Q: The target is a glutaredoxin family protein from Actinomycetes: MTTPRITLIGKPDCHLCDQARAVIERVCADTGESFTERNILEEPELLATYAEQIPVTLVDGKQHDYWRVDEQRLRKALARRGIFGKR

The starting design is a 94-residue minibinder: SPNVSREDIDILIERASMLLIIFAMGIKNRKLILRVAKAFYEKMRSSGADKDPKFKKYVRELKKIIDNPGLSDEEFFSKIREVVEKIHKVLLAQ

Predicted starting complex, target first:
Amino acid sequence: MTTPRITLIGKPDCHLCDQARAVIERVCADTGESFTERNILEEPELLATYAEQIPVTLVDGKQHDYWRVDEQRLRKALARRGIFGKR
Amino acid sequence: SPNVSREDIDILIERASMLLIIFAMGIKNRKLILRVAKAFYEKMRSSGADKDPKFKKYVRELKKIIDNPGLSDEEFFSKIREVVEKIHKVLLAQ
């Protein structure tokens, strides 16, 4: 029951978000990591910060990729120890 | 080639959609809309849309609106929405 290391910031009806989610789901299935999604349309601070960048993928709270998710880059980022000493 | 790639079309669709959603939500934040419109313009340029016959007149129109500090907020919002709607329609037809 650990905090998800991956956050996907997106919105409904977003083809690029669906593509990013598919990559993230595959990586999570392989690594045992988990992710959470946030809807930019429901959170004004996300809109103010990320409107021109979605979908945005955060790893350990830091922006990792935007628009598309490269699977190998995501796996490398997850191989690093989490900020809160999760290992 | 003057044709915008499929990959760039997909990104541009999402960027145009975000602007139109901001307008549909009734958000009247000129700084936010200008920032997103500038990013959209720059992506259109880097994708070659400024040279593509399907887009180039709209790219020029978008630039003129972005660069015009003399527009009132309501004029700015209306003009950005209108040109982005036109670009979005062309993007969706690709």

How does it sit on the target?

A: The structures and binding outcomes here are all computed predictions, and none has been measured. The binder's first two helices form the interface. On helix 1, E7 and D10 form salt bridges with target R68, E14 pairs with target K11, and R15 reaches target E52 and W67. Binder I11 rests on target W67, M18 on target K11, A51 and I54, and I21 on target K11 and L41. On helix 2, R35, V36 and A39 gather around target E52.

Q: What does I27V do in the binder?

A: It is predicted to leave binding about the same. This loop residue only grazes target L47, with or without the extra carbon. Binder I22 and L32 gain contact with that leucine, to no clear benefit. The start remains the best design so far, and a mutant replaces it only by ranking higher.

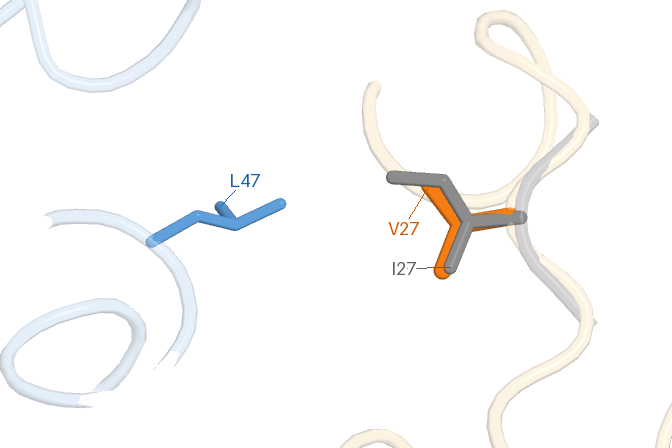
I27V beside target L47, with the old side chain in gray, the new one in orange and the target in blue. These views use one predicted model apiece and draw its polar contacts as dashes; the text counts only contacts that most of the models share.

Q: And R35M, on helix 2?

A: This mutant is predicted to diminish binding greatly. The arginine forms a salt bridge with target E52 and a hydrogen bond to the backbone of target A48. Methionine's side chain can supply neither, which probably explains the loss, though its own placement is uncertain.

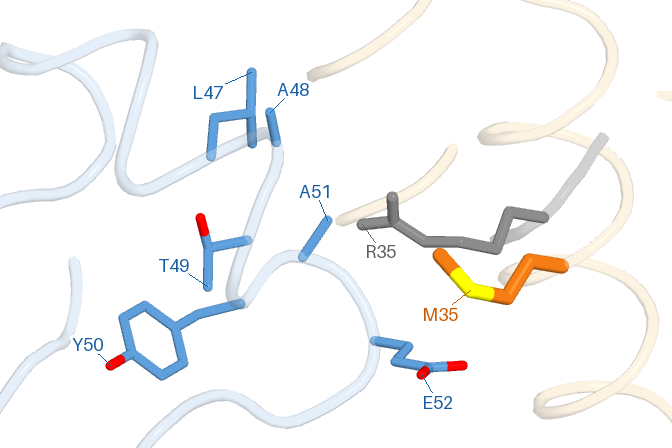
R35M with target residues L47 through E52.

Q: What about E14D together with R35H?

A: The pair is predicted to diminish binding sharply. The shorter binder D14 gives up the salt bridge to target K11, hydrogen bonding instead with that lysine and target H15 and L16. Binder H35 hydrogen bonds to target E52, but lacks arginine's salt bridge and its bond to target A48. Lost charge pairing may be the cause, but the effects of the two substitutions cannot be separated.

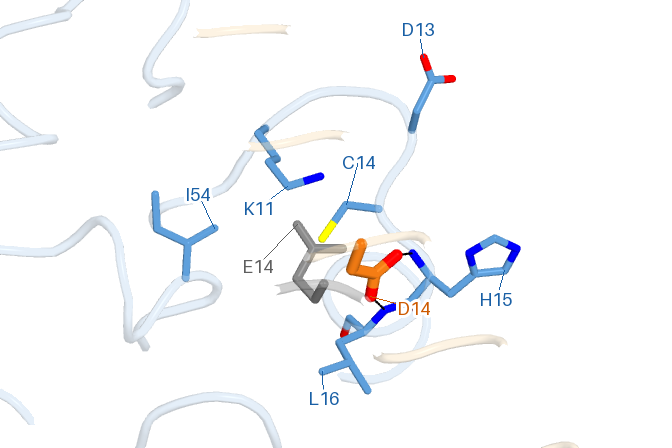
E14D among target K11, D13, C14, H15, L16 and I54.

Q: How does A39R fare?

A: It is predicted to diminish binding by a wide margin. Both side chains lie against target E52 from helix 2, and arginine forms no salt bridge despite its opposite charge. The position may have room only for something small, although the contacts do not establish that.

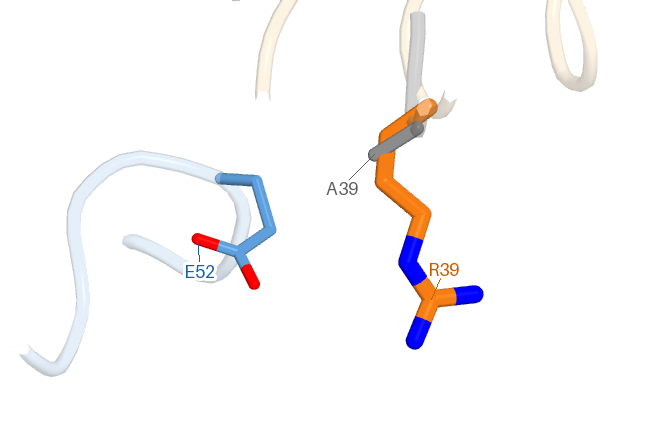
A39R next to target E52.

Q: What happens with V36Y?

A: Tyrosine here is predicted to diminish binding severely. The valine on helix 2 sits against target E52, whereas the tyrosine cannot be placed reliably. A plausible reading is that the ring is too bulky where this helix meets the target.

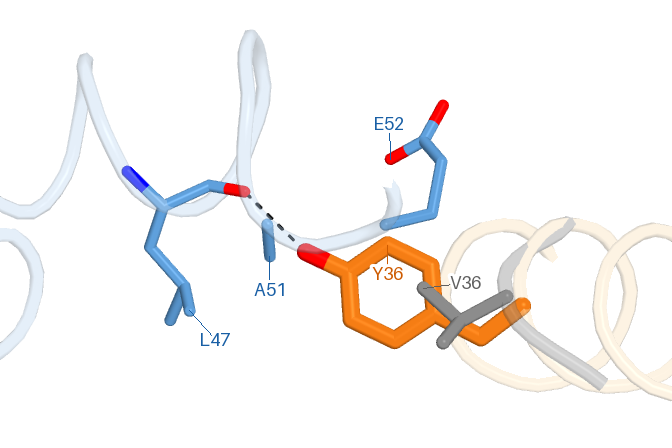
V36Y with target L47, A51 and E52.

Q: And S17D, on helix 1?

A: This substitution is predicted to boost binding. Serine has no lasting contact with the target, while aspartate forms a salt bridge with target K11. Placing another negative charge by that lysine, alongside binder E14, likely accounts for the gain. S17D is carried forward in the best design so far.

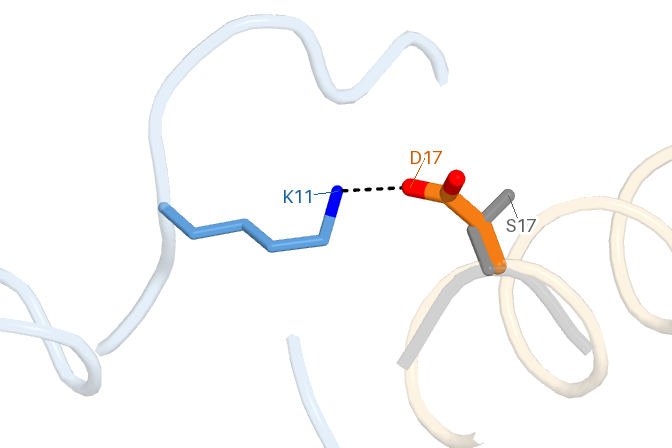
S17D beside target K11.

Q: What does M18F do on that background?

A: It is predicted to diminish binding greatly. On helix 1, phenylalanine keeps methionine's contacts with target K11, A51 and I54 and adds target I40, L41 and L47. However, binder E14 loses its salt bridge to target K11. The rigid ring may reach more hydrophobic surface at the cost of disturbing that neighboring pair.

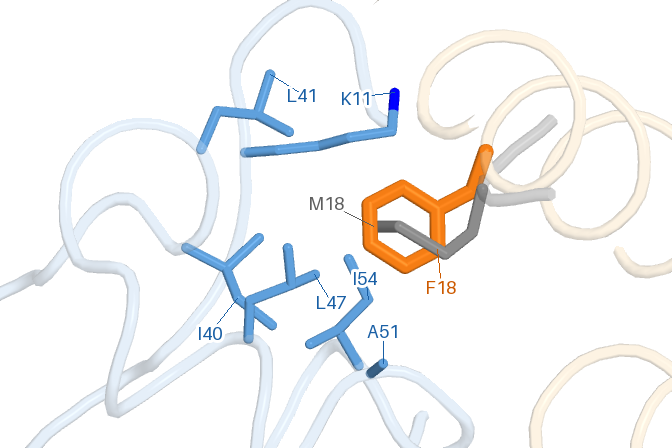
M18F among target K11, I40, L41, L47, A51 and I54.

Q: What about R35G?

A: Glycine is predicted to diminish binding steeply. It has no side chain to replace arginine's links to target E52 and the A48 backbone, and its modelled position is unreliable. Glycine can also loosen a helix, but helix-friendly methionine fares poorly here too, so the missing arginine interactions are the likelier common cause.

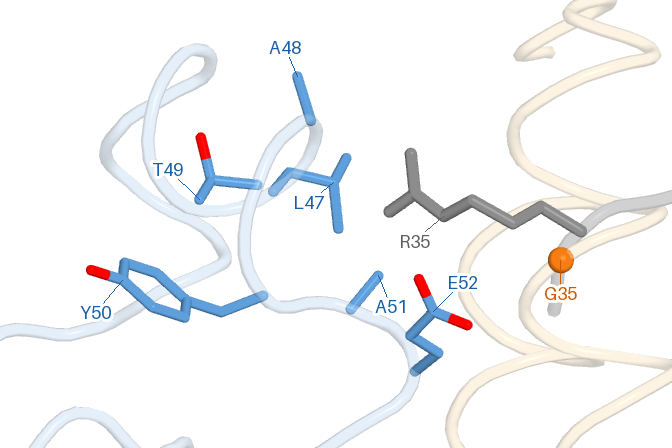
R35G alongside the target stretch from L47 to E52.

Q: How does M25E compare with the best design so far?

A: This mutant is predicted to diminish binding markedly. Either side chain on helix 1 only brushes target L41, while binder M18 trades contact with target I54 for I40. A charge may be unwelcome beside a hydrophobic patch, but these modest changes do not explain so large a drop.

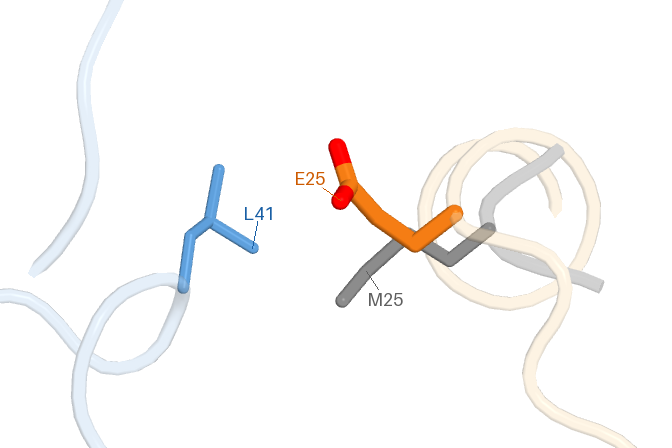
M25E near target L41.

Q: And E14M?

A: It is predicted to diminish binding. The glutamate on helix 1 pairs with target K11 and hydrogen bonds to the backbone of target H15. Methionine lies against target K11, C14 and I54 without either polar link, and binder K43 loses contact with target W67. Nonpolar packing seems an incomplete substitute for the acid here.

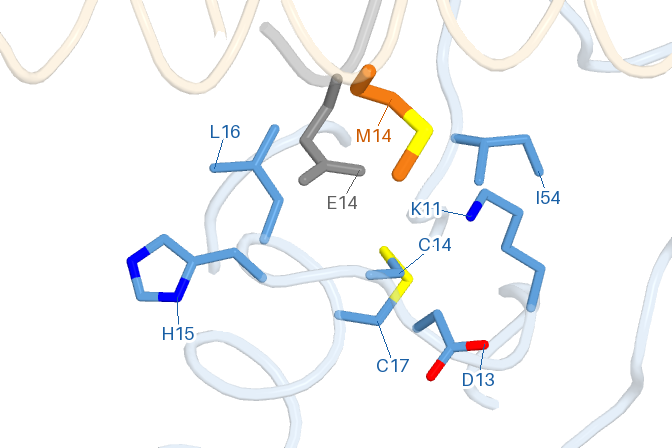
E14M with target K11, D13 through C17, and I54.

Q: What comes of combining E7W and M25W?

A: Together they are predicted to diminish binding greatly. At one end of helix 1, W7 replaces a backbone hydrogen bond to target R68 with packing against target L16, W67 and R68. At the other, W25 lies against target L41 and L47, where methionine only skims L41. The added contacts do not explain the loss, and neither tryptophan can be blamed individually.

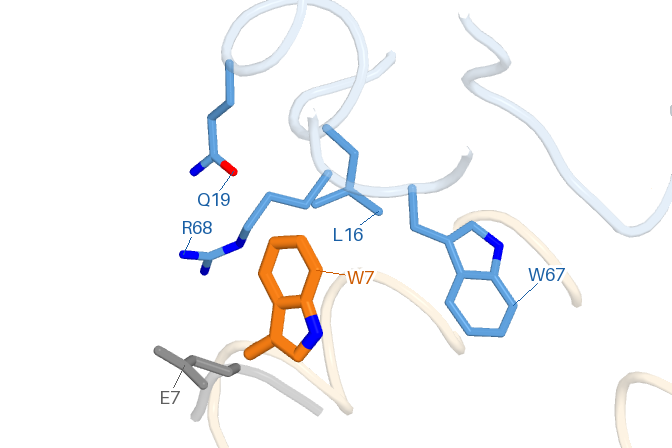
E7W among target L16, Q19, W67 and R68.

Q: What does D17Q do?

A: Glutamine is predicted to diminish binding. It still reaches target K11 from helix 1, but through a hydrogen bond in place of aspartate's salt bridge. Since neutral serine and glutamine both rank below aspartate, the charge appears to be what matters. Binder D17 stays.

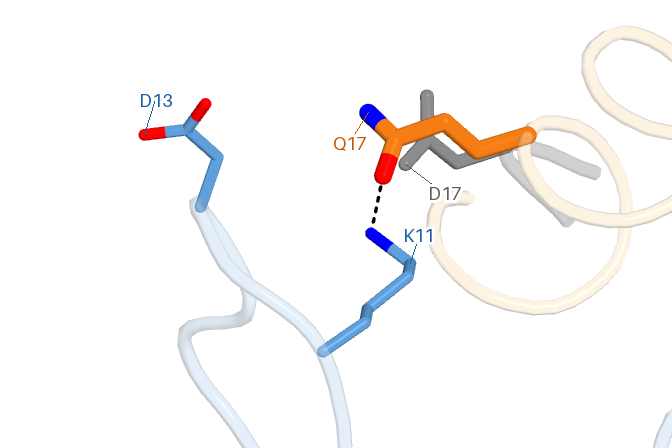
D17Q beside target K11 and D13.

Q: How about A49I with I87M?

A: This pair is predicted to boost binding. Binder position 49 is in a loop and 87 is on helix 4, and neither holds a stable contact with the target before or after. Elsewhere, binder E7 gains packing against target R68, R35 against target E52, and V36 against target A51. The effect may be indirect, through how the binder's helices settle, and neither substitution can be credited alone. Both join S17D in the best design so far.

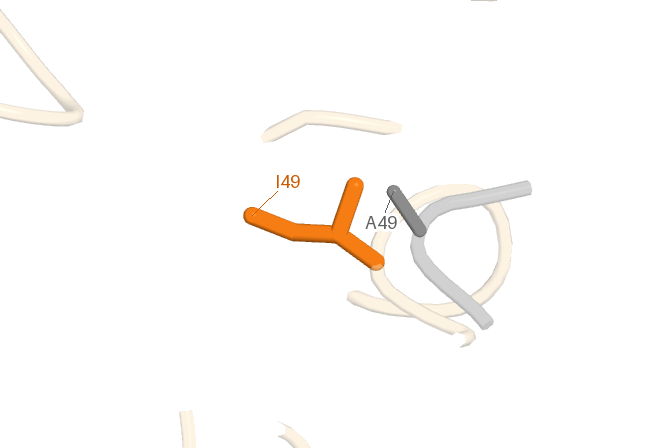
A49I, with no target residue near enough to be drawn.

Q: And R15L, on helix 1?

A: Leucine is predicted to boost binding. It retains arginine's packing against target E52 and W67 while giving up hydrogen bonds to the backbone of target E52 and I54. Binder D10 gains contact with target L16, and binder E14 exchanges target C14 for I54. Perhaps leucine supplies the useful packing without the cost of stripping water from a charged group. R15L is carried forward too.

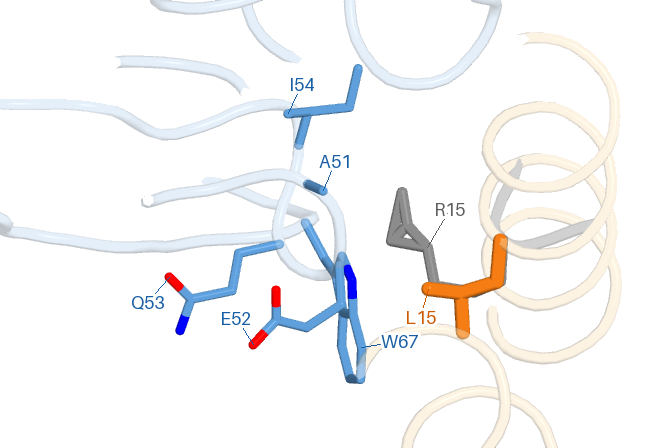
R15L with target A51, E52, Q53, I54 and W67.

Q: What does D10E change?

A: Predicted binding is essentially unchanged. The aspartate on helix 1 touches target L16. The longer glutamate keeps that contact, leans on target H15 and hydrogen bonds to target H15 and Q19. Such bonds may do little more than replace those made with water, and binder D10 is retained.

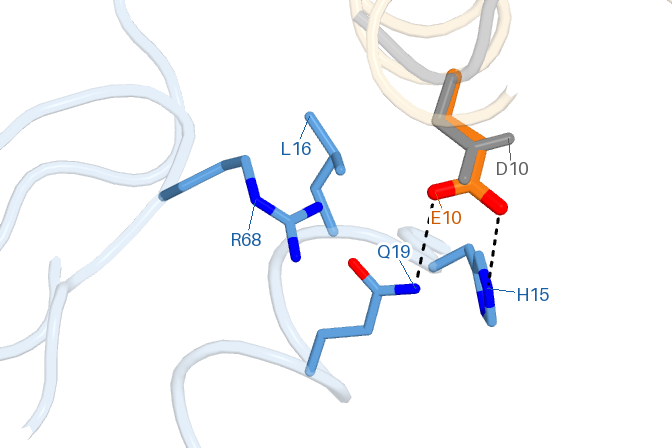
D10E near target H15, L16, Q19 and R68.

Q: What about N29D?

A: This mutant is predicted to keep binding roughly level. Neither asparagine nor aspartate in this binder loop engages the target consistently, so the new charge has no evident partner there. Binder L15 loses contact with target W67 without a clear penalty. The substitution is not kept.

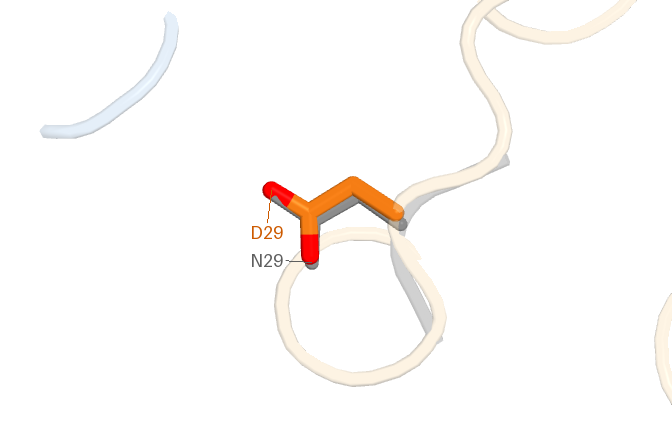
N29D, with no target residue close enough to show.

Q: Which design comes out best overall?

A: The one carrying S17D, A49I, I87M and R15L: SPNVSREDIDILIELADMLLIIFAMGIKNRKLILRVAKAFYEKMRSSGIDKDPKFKKYVRELKKIIDNPGLSDEEFFSKIREVVEKMHKVLLAQ

Together these substitutions are predicted to boost binding greatly over the start, and the interface is modelled with confidence.

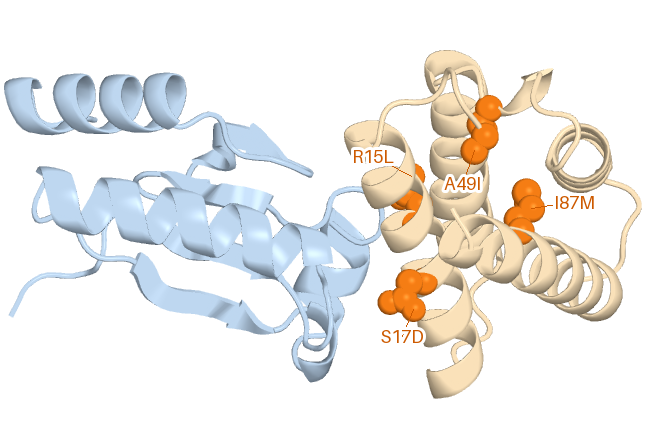
The whole final complex, with the target in pale blue, the binder in pale orange and the side chains of R15L, S17D, A49I and I87M as orange spheres.

Q: So what does this target want from a binder?

A: The predictions favor matched charges around compact hydrophobic packing. On binder helix 1, that means the acids E14 and D17 facing target K11, with E7 pairing with target R68. Binder I11 and L15 cover target W67, with leucine preferred to arginine at 15. Flexible binder M18 fits against target I40, L47, A51 and I54, while binder I21 meets target L41. On helix 2, the predictions favor R35 for target E52 and the A48 backbone, with small residues at 36 and 39. Binder L32 and K43 add contacts with target L47 and W67, respectively, and binder I49 and M87 are favored as a pair away from the interface.

The predictions argue against removing the binder's charges at 14, 17 or 35, placing bulky rings at 18 or 36, or introducing arginine at 39, glutamate at 25, or tryptophans at both 7 and 25. Preserving the salt bridges to target K11 and E52 appears to matter more than touching additional surface.